The surface this binder covers is mostly helical, with a patch of phenylalanine, leucine and methionine side chains bordered by charged residues and loops. It belongs to a Fido domain-containing protein from Rhodobacterales, and the design laid against it is a 75-residue minibinder.

Target sequence: MPRFEPLSELKDTRFLNREDVDFFHEEILNPGQILGYKCLPDLLGAIGRPVNALYYDPDCDLVKVAAYYWHGISTSHGYIDGNKRTGFVSATNFLLMNGISFEAPDHAVGRMIEKLFENNTAEGDHFDLDVLENILRRHCHWS

Starting binder: DEEEIREKIKEILEEKIKEVSEKYEKLIEAIKESDEFSEEEKEEILKKLDRKMERKLVLLITLKKNPDLLFGYFQ

The predicted pose of the binder on its target:
Amino acid sequence: MPRFEPLSELKDTRFLNREDVDFFHEEILNPGQILGYKCLPDLLGAIGRPVNALYYDPDCDLVKVAAYYWHGISTSHGYIDGNKRTGFVSATNFLLMNGISFEAPDHAVGRMIEKLFENNTAEGDHFDLDVLENILRRHCHWS
Amino acid sequence: DEEEIREKIKEILEEKIKEVSEKYEKLIEAIKESDEFSEEEKEEILKKLDRKMERKLVLLITLKKNPDLLFGYFQ
Repeated sequence: MPRFEPLSELKDTRFLNREDVDFFHEEILNPGQILGYKCLPDLLGAIGRPVNALYYDPDCDLVKVAAYYWHGISTSHGYIDGNKRTGFVSATNFLLMNGISFEAPDHAVGRMIEKLFENNTAEGDHFDLDVLENILRRHCHWS
Repeated sequence: DEEEIREKIKEILEEKIKEVSEKYEKLIEAIKESDEFSEEEKEEILKKLDRKMERKLVLLITLKKNPDLLFGYFQ
């Protein structure tokens, strides 16, 4: 497993803003899906949470921040459609902006992620951040 | 078959990355050479352009590395 320095030891972490996430959302919607916000305050909370990790999670690193983006945006219901896709793409784009590439194995990333969200209700409320973080750590490397 | 389609998508995205890079480089140079803006105004415009270029390029690179995202397998 690659090791990453704690966020507190980094000086210039490039965090996402809402304009970034909106752009990703618009570009990755499937045909027939509806563009637009369902609950903008929920989206803004999801985007702000990873920035706050500097103060509340001293062992947090770039991969954990990406997991915060993925989990927060996916579960926020901030958009009408595409929250899960936007969350994943936002997390991986955040990592790439900070020099870390995500590369899944030969299998379809979408099928892997969809299975995880389908099984979430079967496990109750314990799926989420830790599982997403583990997926990211297994597939990330410095660019 | 799927592997051939994936390779075709990667080639298309590679060309799109070059197109976006070239378009933004030309636009950035045009702003730098303009007489319509103060140096302070140029700095602000260039900062916004750099960010717009960055978000487009990281998305294209992510899609090139993960072409299955274009198949619409999850929400």

The binder's second helix runs across the patch, setting V58 and L59 against target F24 and its neighbours, while binder R51 and R55 pair with target D20. The third helix and tail lie near target R85 and F88. All structures and binding changes here are computed, and only experiments could confirm them. Each trial mutates the best design so far, called the template.

Trial 1 makes I61P in the second helix and F74Q in the tail, and computed binding falls steeply. In the template, I61 touches target L96, and F74 lies against target K84, R85, G110, I113 and E114. The variant cannot be placed reliably. Proline tends to disrupt a helix, making it a plausible cause, but the two mutations are not tested apart.

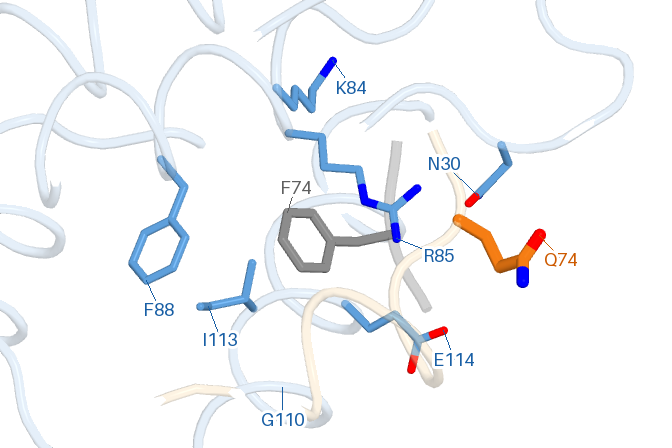
F74Q, with the old side chain in gray, the new one in orange and target residues including K84, R85 and I113 in blue. Each close-up shows one of several predicted models, with close polar atoms joined by dashes; the text follows the consensus of the predictions, so the two can differ.

Trial 2 pairs Y73Q in the third helix with F74Y, and computed binding goes up. Y73 rests on target G110 and R111, whereas Q73 hydrogen-bonds to the backbone of target E27 and L29. Y74 keeps no steady contact, and binder R55 loses its salt bridge to target E19. The end of the binder seems to trade aromatic packing for a polar anchor elsewhere, though neither mutation can be credited alone. Both enter the template.

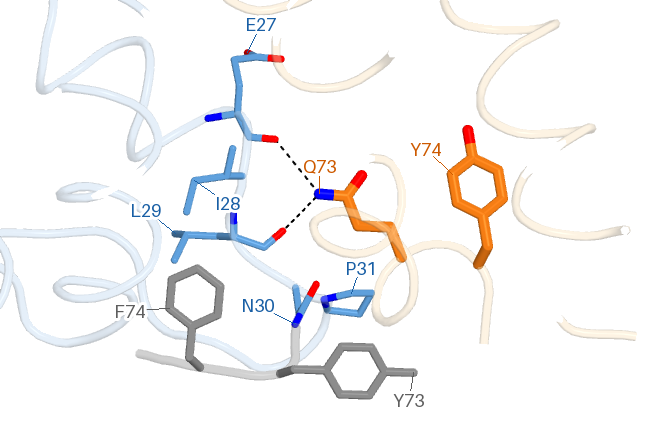
Y73Q and F74Y near target E27, L29 and N30, with the old binder laid onto the new pose.

With V58L in the second helix and G72A in the third, trial 3 sends computed binding far down. V58 touches target F24, N93, L96 and M97, and leucine keeps only L96 and M97. Binder E54 also loses target M97, while A72 settles against target N30, which glycine only grazes. Leucine may be the wrong shape for this spot, although the alanine could contribute too.

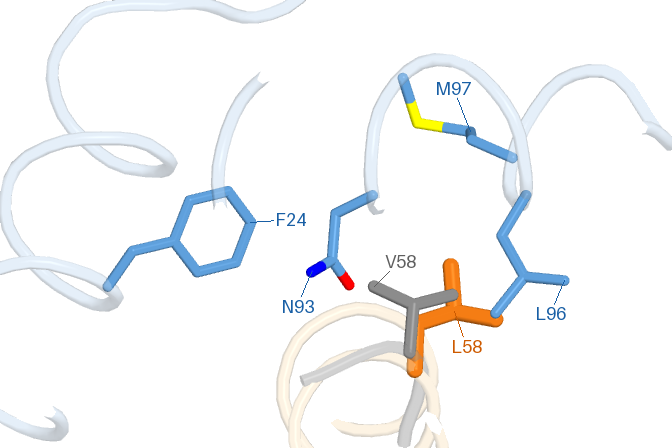
V58L among target F24, N93, L96 and M97.

Trial 4 tries R55K and K65V, both in the second helix, and computed binding drops sharply. R55 lies along target E19, F23 and F24 and forms a salt bridge with target D20, while K65 pairs with target E103. No dependable pose emerges for the variant. Valine cannot form a salt bridge, and lysine keeps arginine's charge without its flat, hydrogen-bonding guanidinium group, so either change could matter.

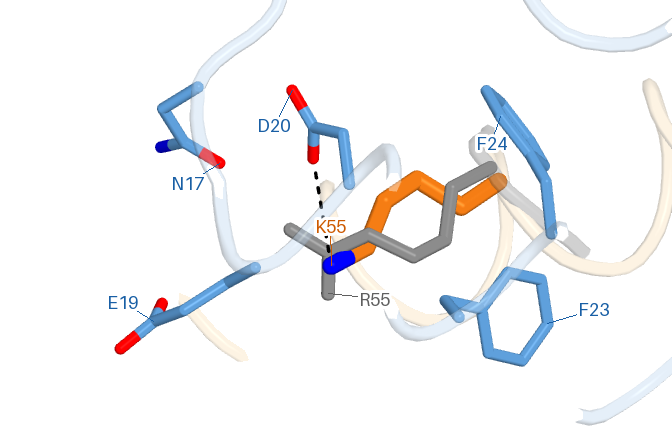
R55K beside target E19, D20, F23 and F24.

T62Q in the second helix and D68K in the third make up trial 5, which lowers computed binding greatly. T62 hydrogen-bonds to target N93, while D68 only brushes target D106 and H107. The variant's placement is too uncertain to show new contacts. Glutamine may be too long to replace threonine's hydrogen bond, but the charge reversal cannot be excluded.

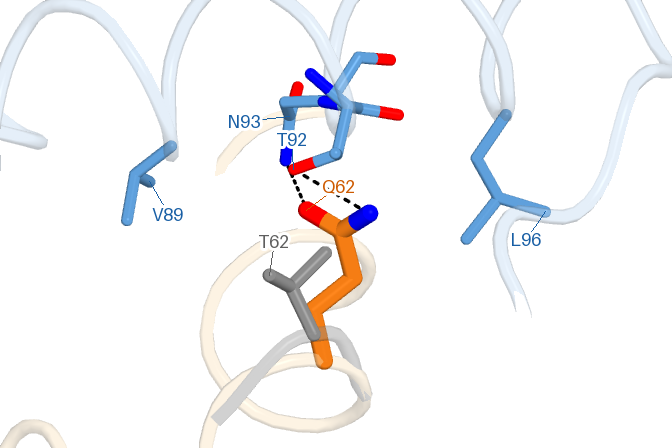
T62Q near target V89, T92, N93 and L96.

Trial 6 combines R6W in the first helix with R55N, and computed binding goes down. R6 touches target D106 and H107, and tryptophan keeps only H107. N55 still meets target F23 and F24, but leaves E19 and replaces the D20 salt bridge with a hydrogen bond. Binder L59 loses target F24, while the G72 backbone gains a hydrogen bond to target N30. One reading is that a neutral amide is a poorer partner for the acidic side chain.

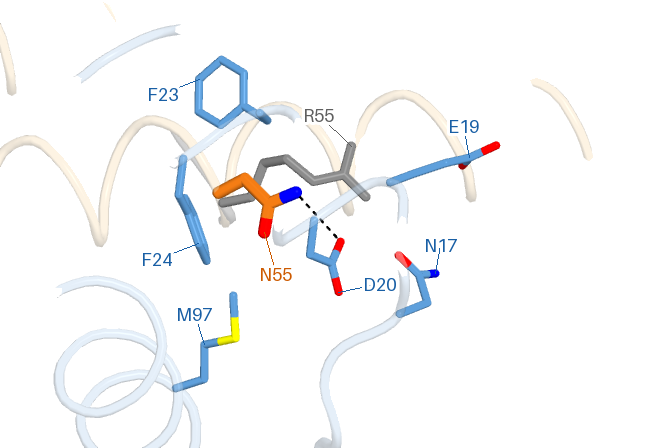
R55N with target E19, D20, F23 and F24.

In trial 7, R51Y in the second helix comes with Q73M, and the loss in computed binding is large. The template's R51 pairs with target D20 and hydrogen-bonds to the backbone of target F15, and its Q73 holds the backbone of target E27 and L29. The variant has no trustworthy pose. Tyrosine lacks the charge and methionine the hydrogen-bond donor, so polar anchors at both ends of the interface are probably lost.

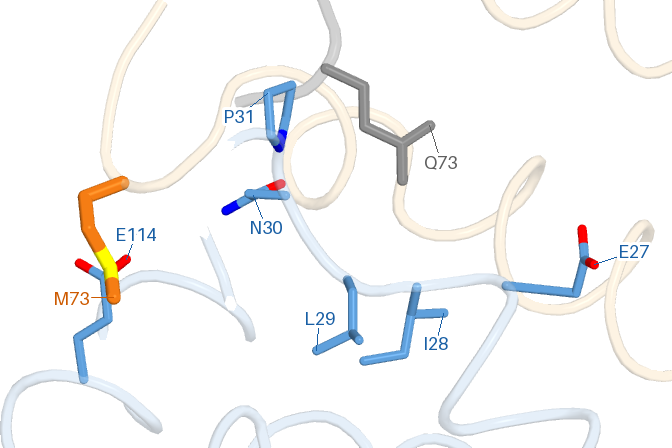
Q73M near target E27, L29 and N30, with the variant laid onto the earlier design's pose.

Trial 8 brings R55Y and I61V, and computed binding goes down a long way. The template's R55 salt bridge to target D20 and I61 contact with target L96 are both at stake, and the variant cannot be positioned with confidence. Tyrosine might seem suited to nearby target F23 and F24, but it offers no positive charge, and valine has less reach than isoleucine.

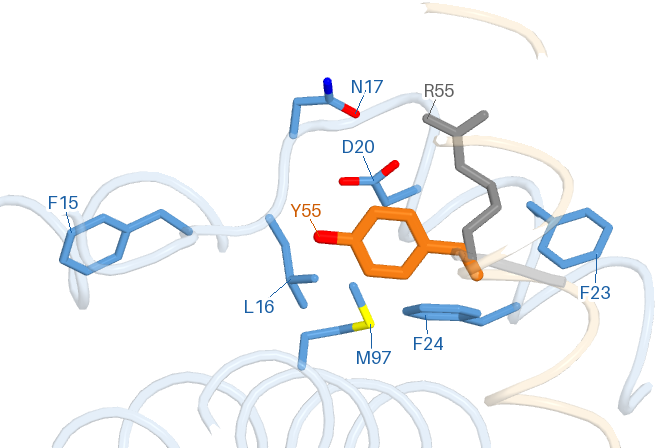
R55Y beside target D20, F23 and F24.

Trial 9 makes one mutation, L70V in the third helix, and computed binding rises. L70 only skims target R85, whereas V70 sits against target I28, and neighbouring binder L69 gains packing against target R85. The smaller hydrophobic side chain appears to let this helix seat better. V70 is carried forward.

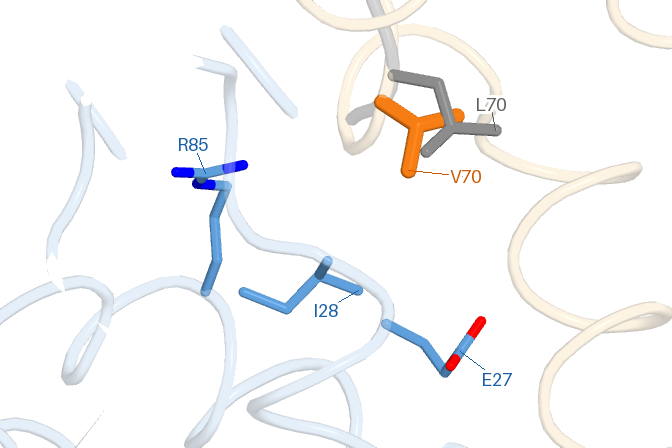
L70V with target E27, I28 and R85.

R51H stands alone in trial 10, and computed binding plunges. R51 lies close to the like-charged target R14, but it also links target D20 and the F15 backbone. The histidine variant yields no reliable pose. Histidine is shorter and mostly neutral, so arginine's reach and charge probably outweigh the nearby repulsion, a reading that also fits R51Y.

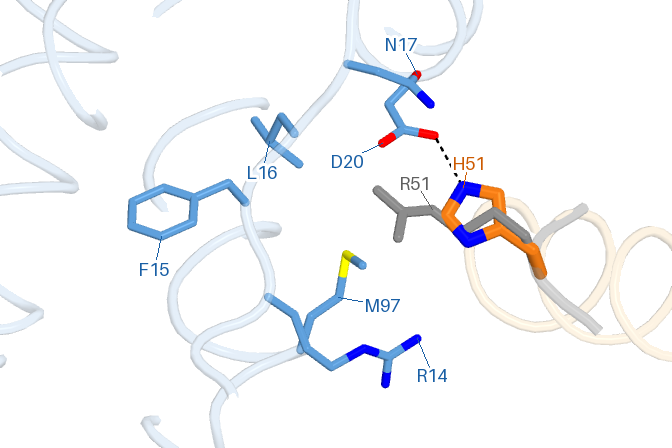
R51H near target R14, F15 and D20.

Trial 11 joins R55Y to Q73S, and computed binding is again much lower. The variant's contacts cannot be read with confidence, but tyrosine cannot keep the R55 salt bridge to target D20, and serine may not reach the target backbone that Q73 holds. Every replacement of R55 so far accompanies a loss, which suggests that arginine matters, though each comes with a second mutation.

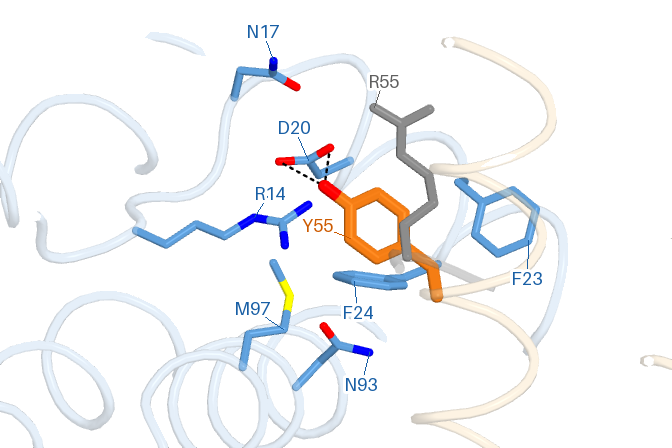
R55Y among target D20, F23, F24 and M97.

Trial 12 tests L59F in the second helix, and computed binding goes down heavily. Phenylalanine keeps leucine's contacts with target F23, F24 and E27 and adds target I28 and V89. However, binder V58 loses target F24, and V70 loses target I28. The ring seems to gain its contacts at its neighbours' expense, a reason to judge a mutation across the whole interface.

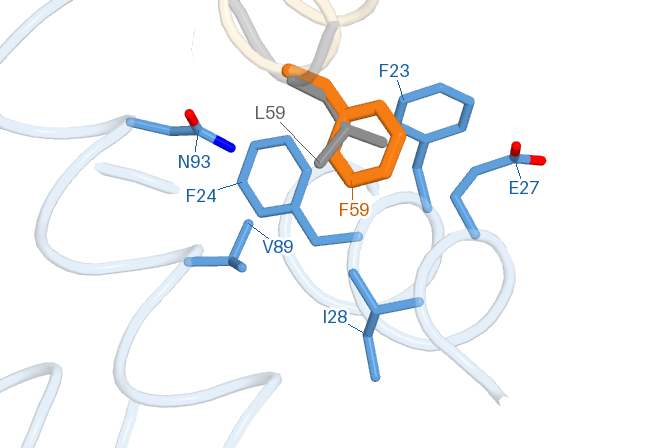
L59F with target F23, F24, E27, I28 and V89.

E54L and K56H, both in the second helix, form trial 13, and computed binding goes up. E54 has a salt bridge to target R14 and touches target M97, while leucine packs against both. H56 meets target F23, as lysine does. Contact with target F24 passes from binder V58 to R55, and R51 no longer sits close to the charge of target R14. Nonpolar packing and eased repulsion may repay the lost salt bridge, though the two mutations' shares are unknown. Both join the template.

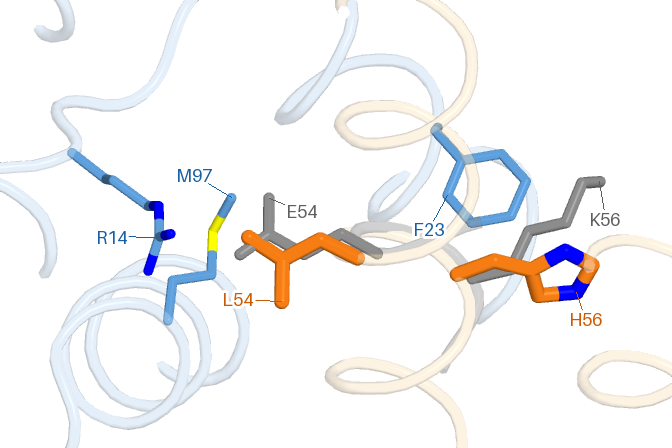
E54L and K56H with target R14, F23 and M97.

Trial 14 introduces H56M along with L69W in the third helix, and computed binding falls far below the template's. M56 retains the contact with target F23. L69 fits among target R85, F88, V89 and V109, but tryptophan loses both valines, and binder V70 loses target I28. Gains elsewhere, including a salt bridge from R55 to target E19, do not compensate. Excess bulk at position 69 is the likelier explanation, though it is not isolated.

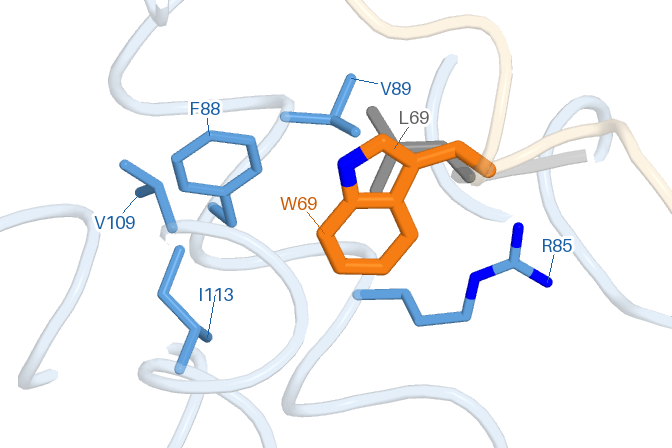
L69W among target R85, F88, V89 and V109.

For trial 15, K10R in the first helix accompanies L69F, and computed binding declines. K10 forms a salt bridge with target D106, while R10 finds no lasting partner. F69 touches target F88 and I113 but gives up target V89, V109 and R85, including the backbone hydrogen bond to R85. Binder V70 again loses target I28. Both aromatic replacements of L69 thus seem to unseat the third helix, although the lost salt bridge may also count here.

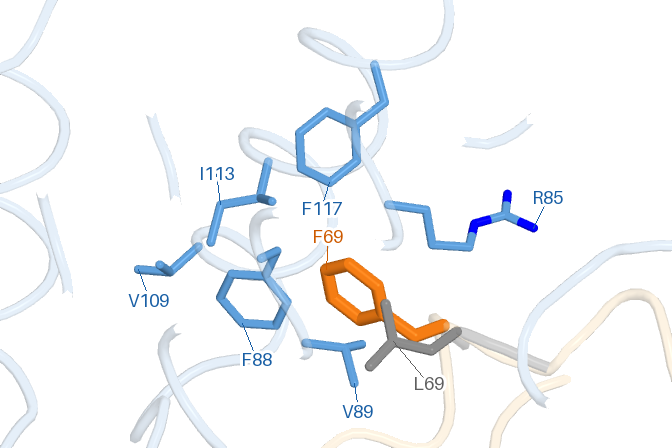
L69F near target R85, F88, V109 and I113.

Trial 16 couples R6L with Q73S, and computed binding moves down. L6 hardly reaches target H107, on which R6 rests, and S73 loses glutamine's hydrogen bonds to target E27 and L29. Binder D68 gains hydrogen bonds to the backbone of target V109 and G110, but L69 loses packing against target R85 and V89, and V70 against target I28. The third helix may shift without its glutamine anchor.

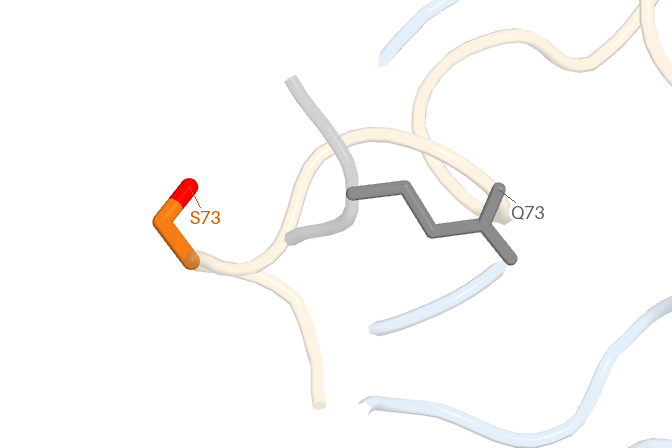
Q73S, with the old binder laid onto the new pose and no target residue near enough to draw.

Trial 17 makes V58T alone, and computed binding goes down. Valine packs against target N93, L96 and M97. Threonine keeps the latter two and hydrogen-bonds to N93. Because the side chains are so similar in shape, polarity is the likely cause: the new bond may not repay the cost of moving a hydroxyl out of water into a largely hydrophobic site.

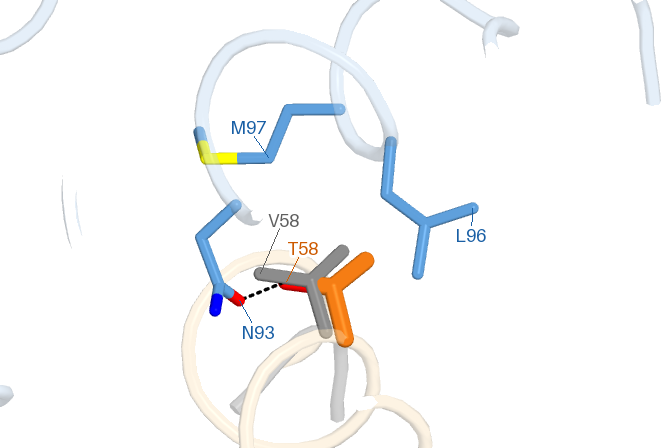
V58T beside target N93, L96 and M97.

The best design is the template from trial 13, which carries E54L, K56H, L70V, Y73Q and F74Y. Its computed binding is far above that of the starting binder, and its interface is predicted with confidence.

Final binder: DEEEIREKIKEILEEKIKEVSEKYEKLIEAIKESDEFSEEEKEEILKKLDRKMLRHLVLLITLKKNPDLVFGQYQ

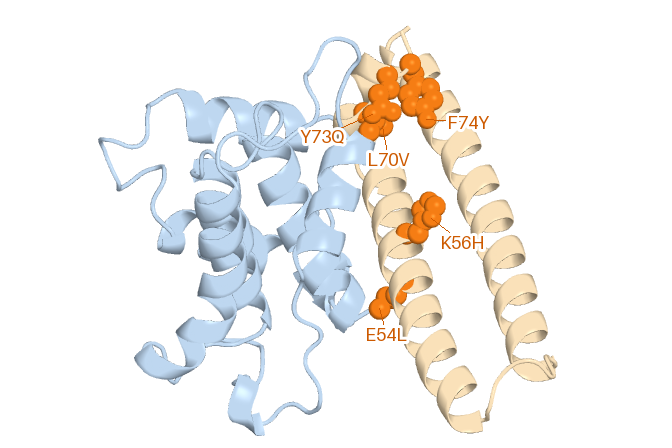
The final complex, with the target in pale blue, the binder in pale orange and side chains that differ from the start as orange spheres.

Against this target, the predictions favor a second helix with modestly sized aliphatic side chains, L54, V58, L59 and I61, covering target F23, F24, L96 and M97. Around them they favor long, positive side chains, R51 and R55, directed at target D20, with the more direct evidence for R51. The best design also keeps H56 on target F23, T62 on target N93, and K10 and K65 paired with target D106 and E103, though none of these is tested alone. In the third helix, the preferred arrangement is leucine at 69 among target R85, F88, V89 and V109, valine at 70 against target I28, and glutamine at 73 reaching the backbone of target E27 and L29.

The changes to avoid, by these predictions, are an aromatic ring at binder position 59, a polar side chain at 58 and the loss of arginine at 51. The paired trials also argue against replacing R55, enlarging V58 or L69, shortening Q73 and putting proline in the second helix.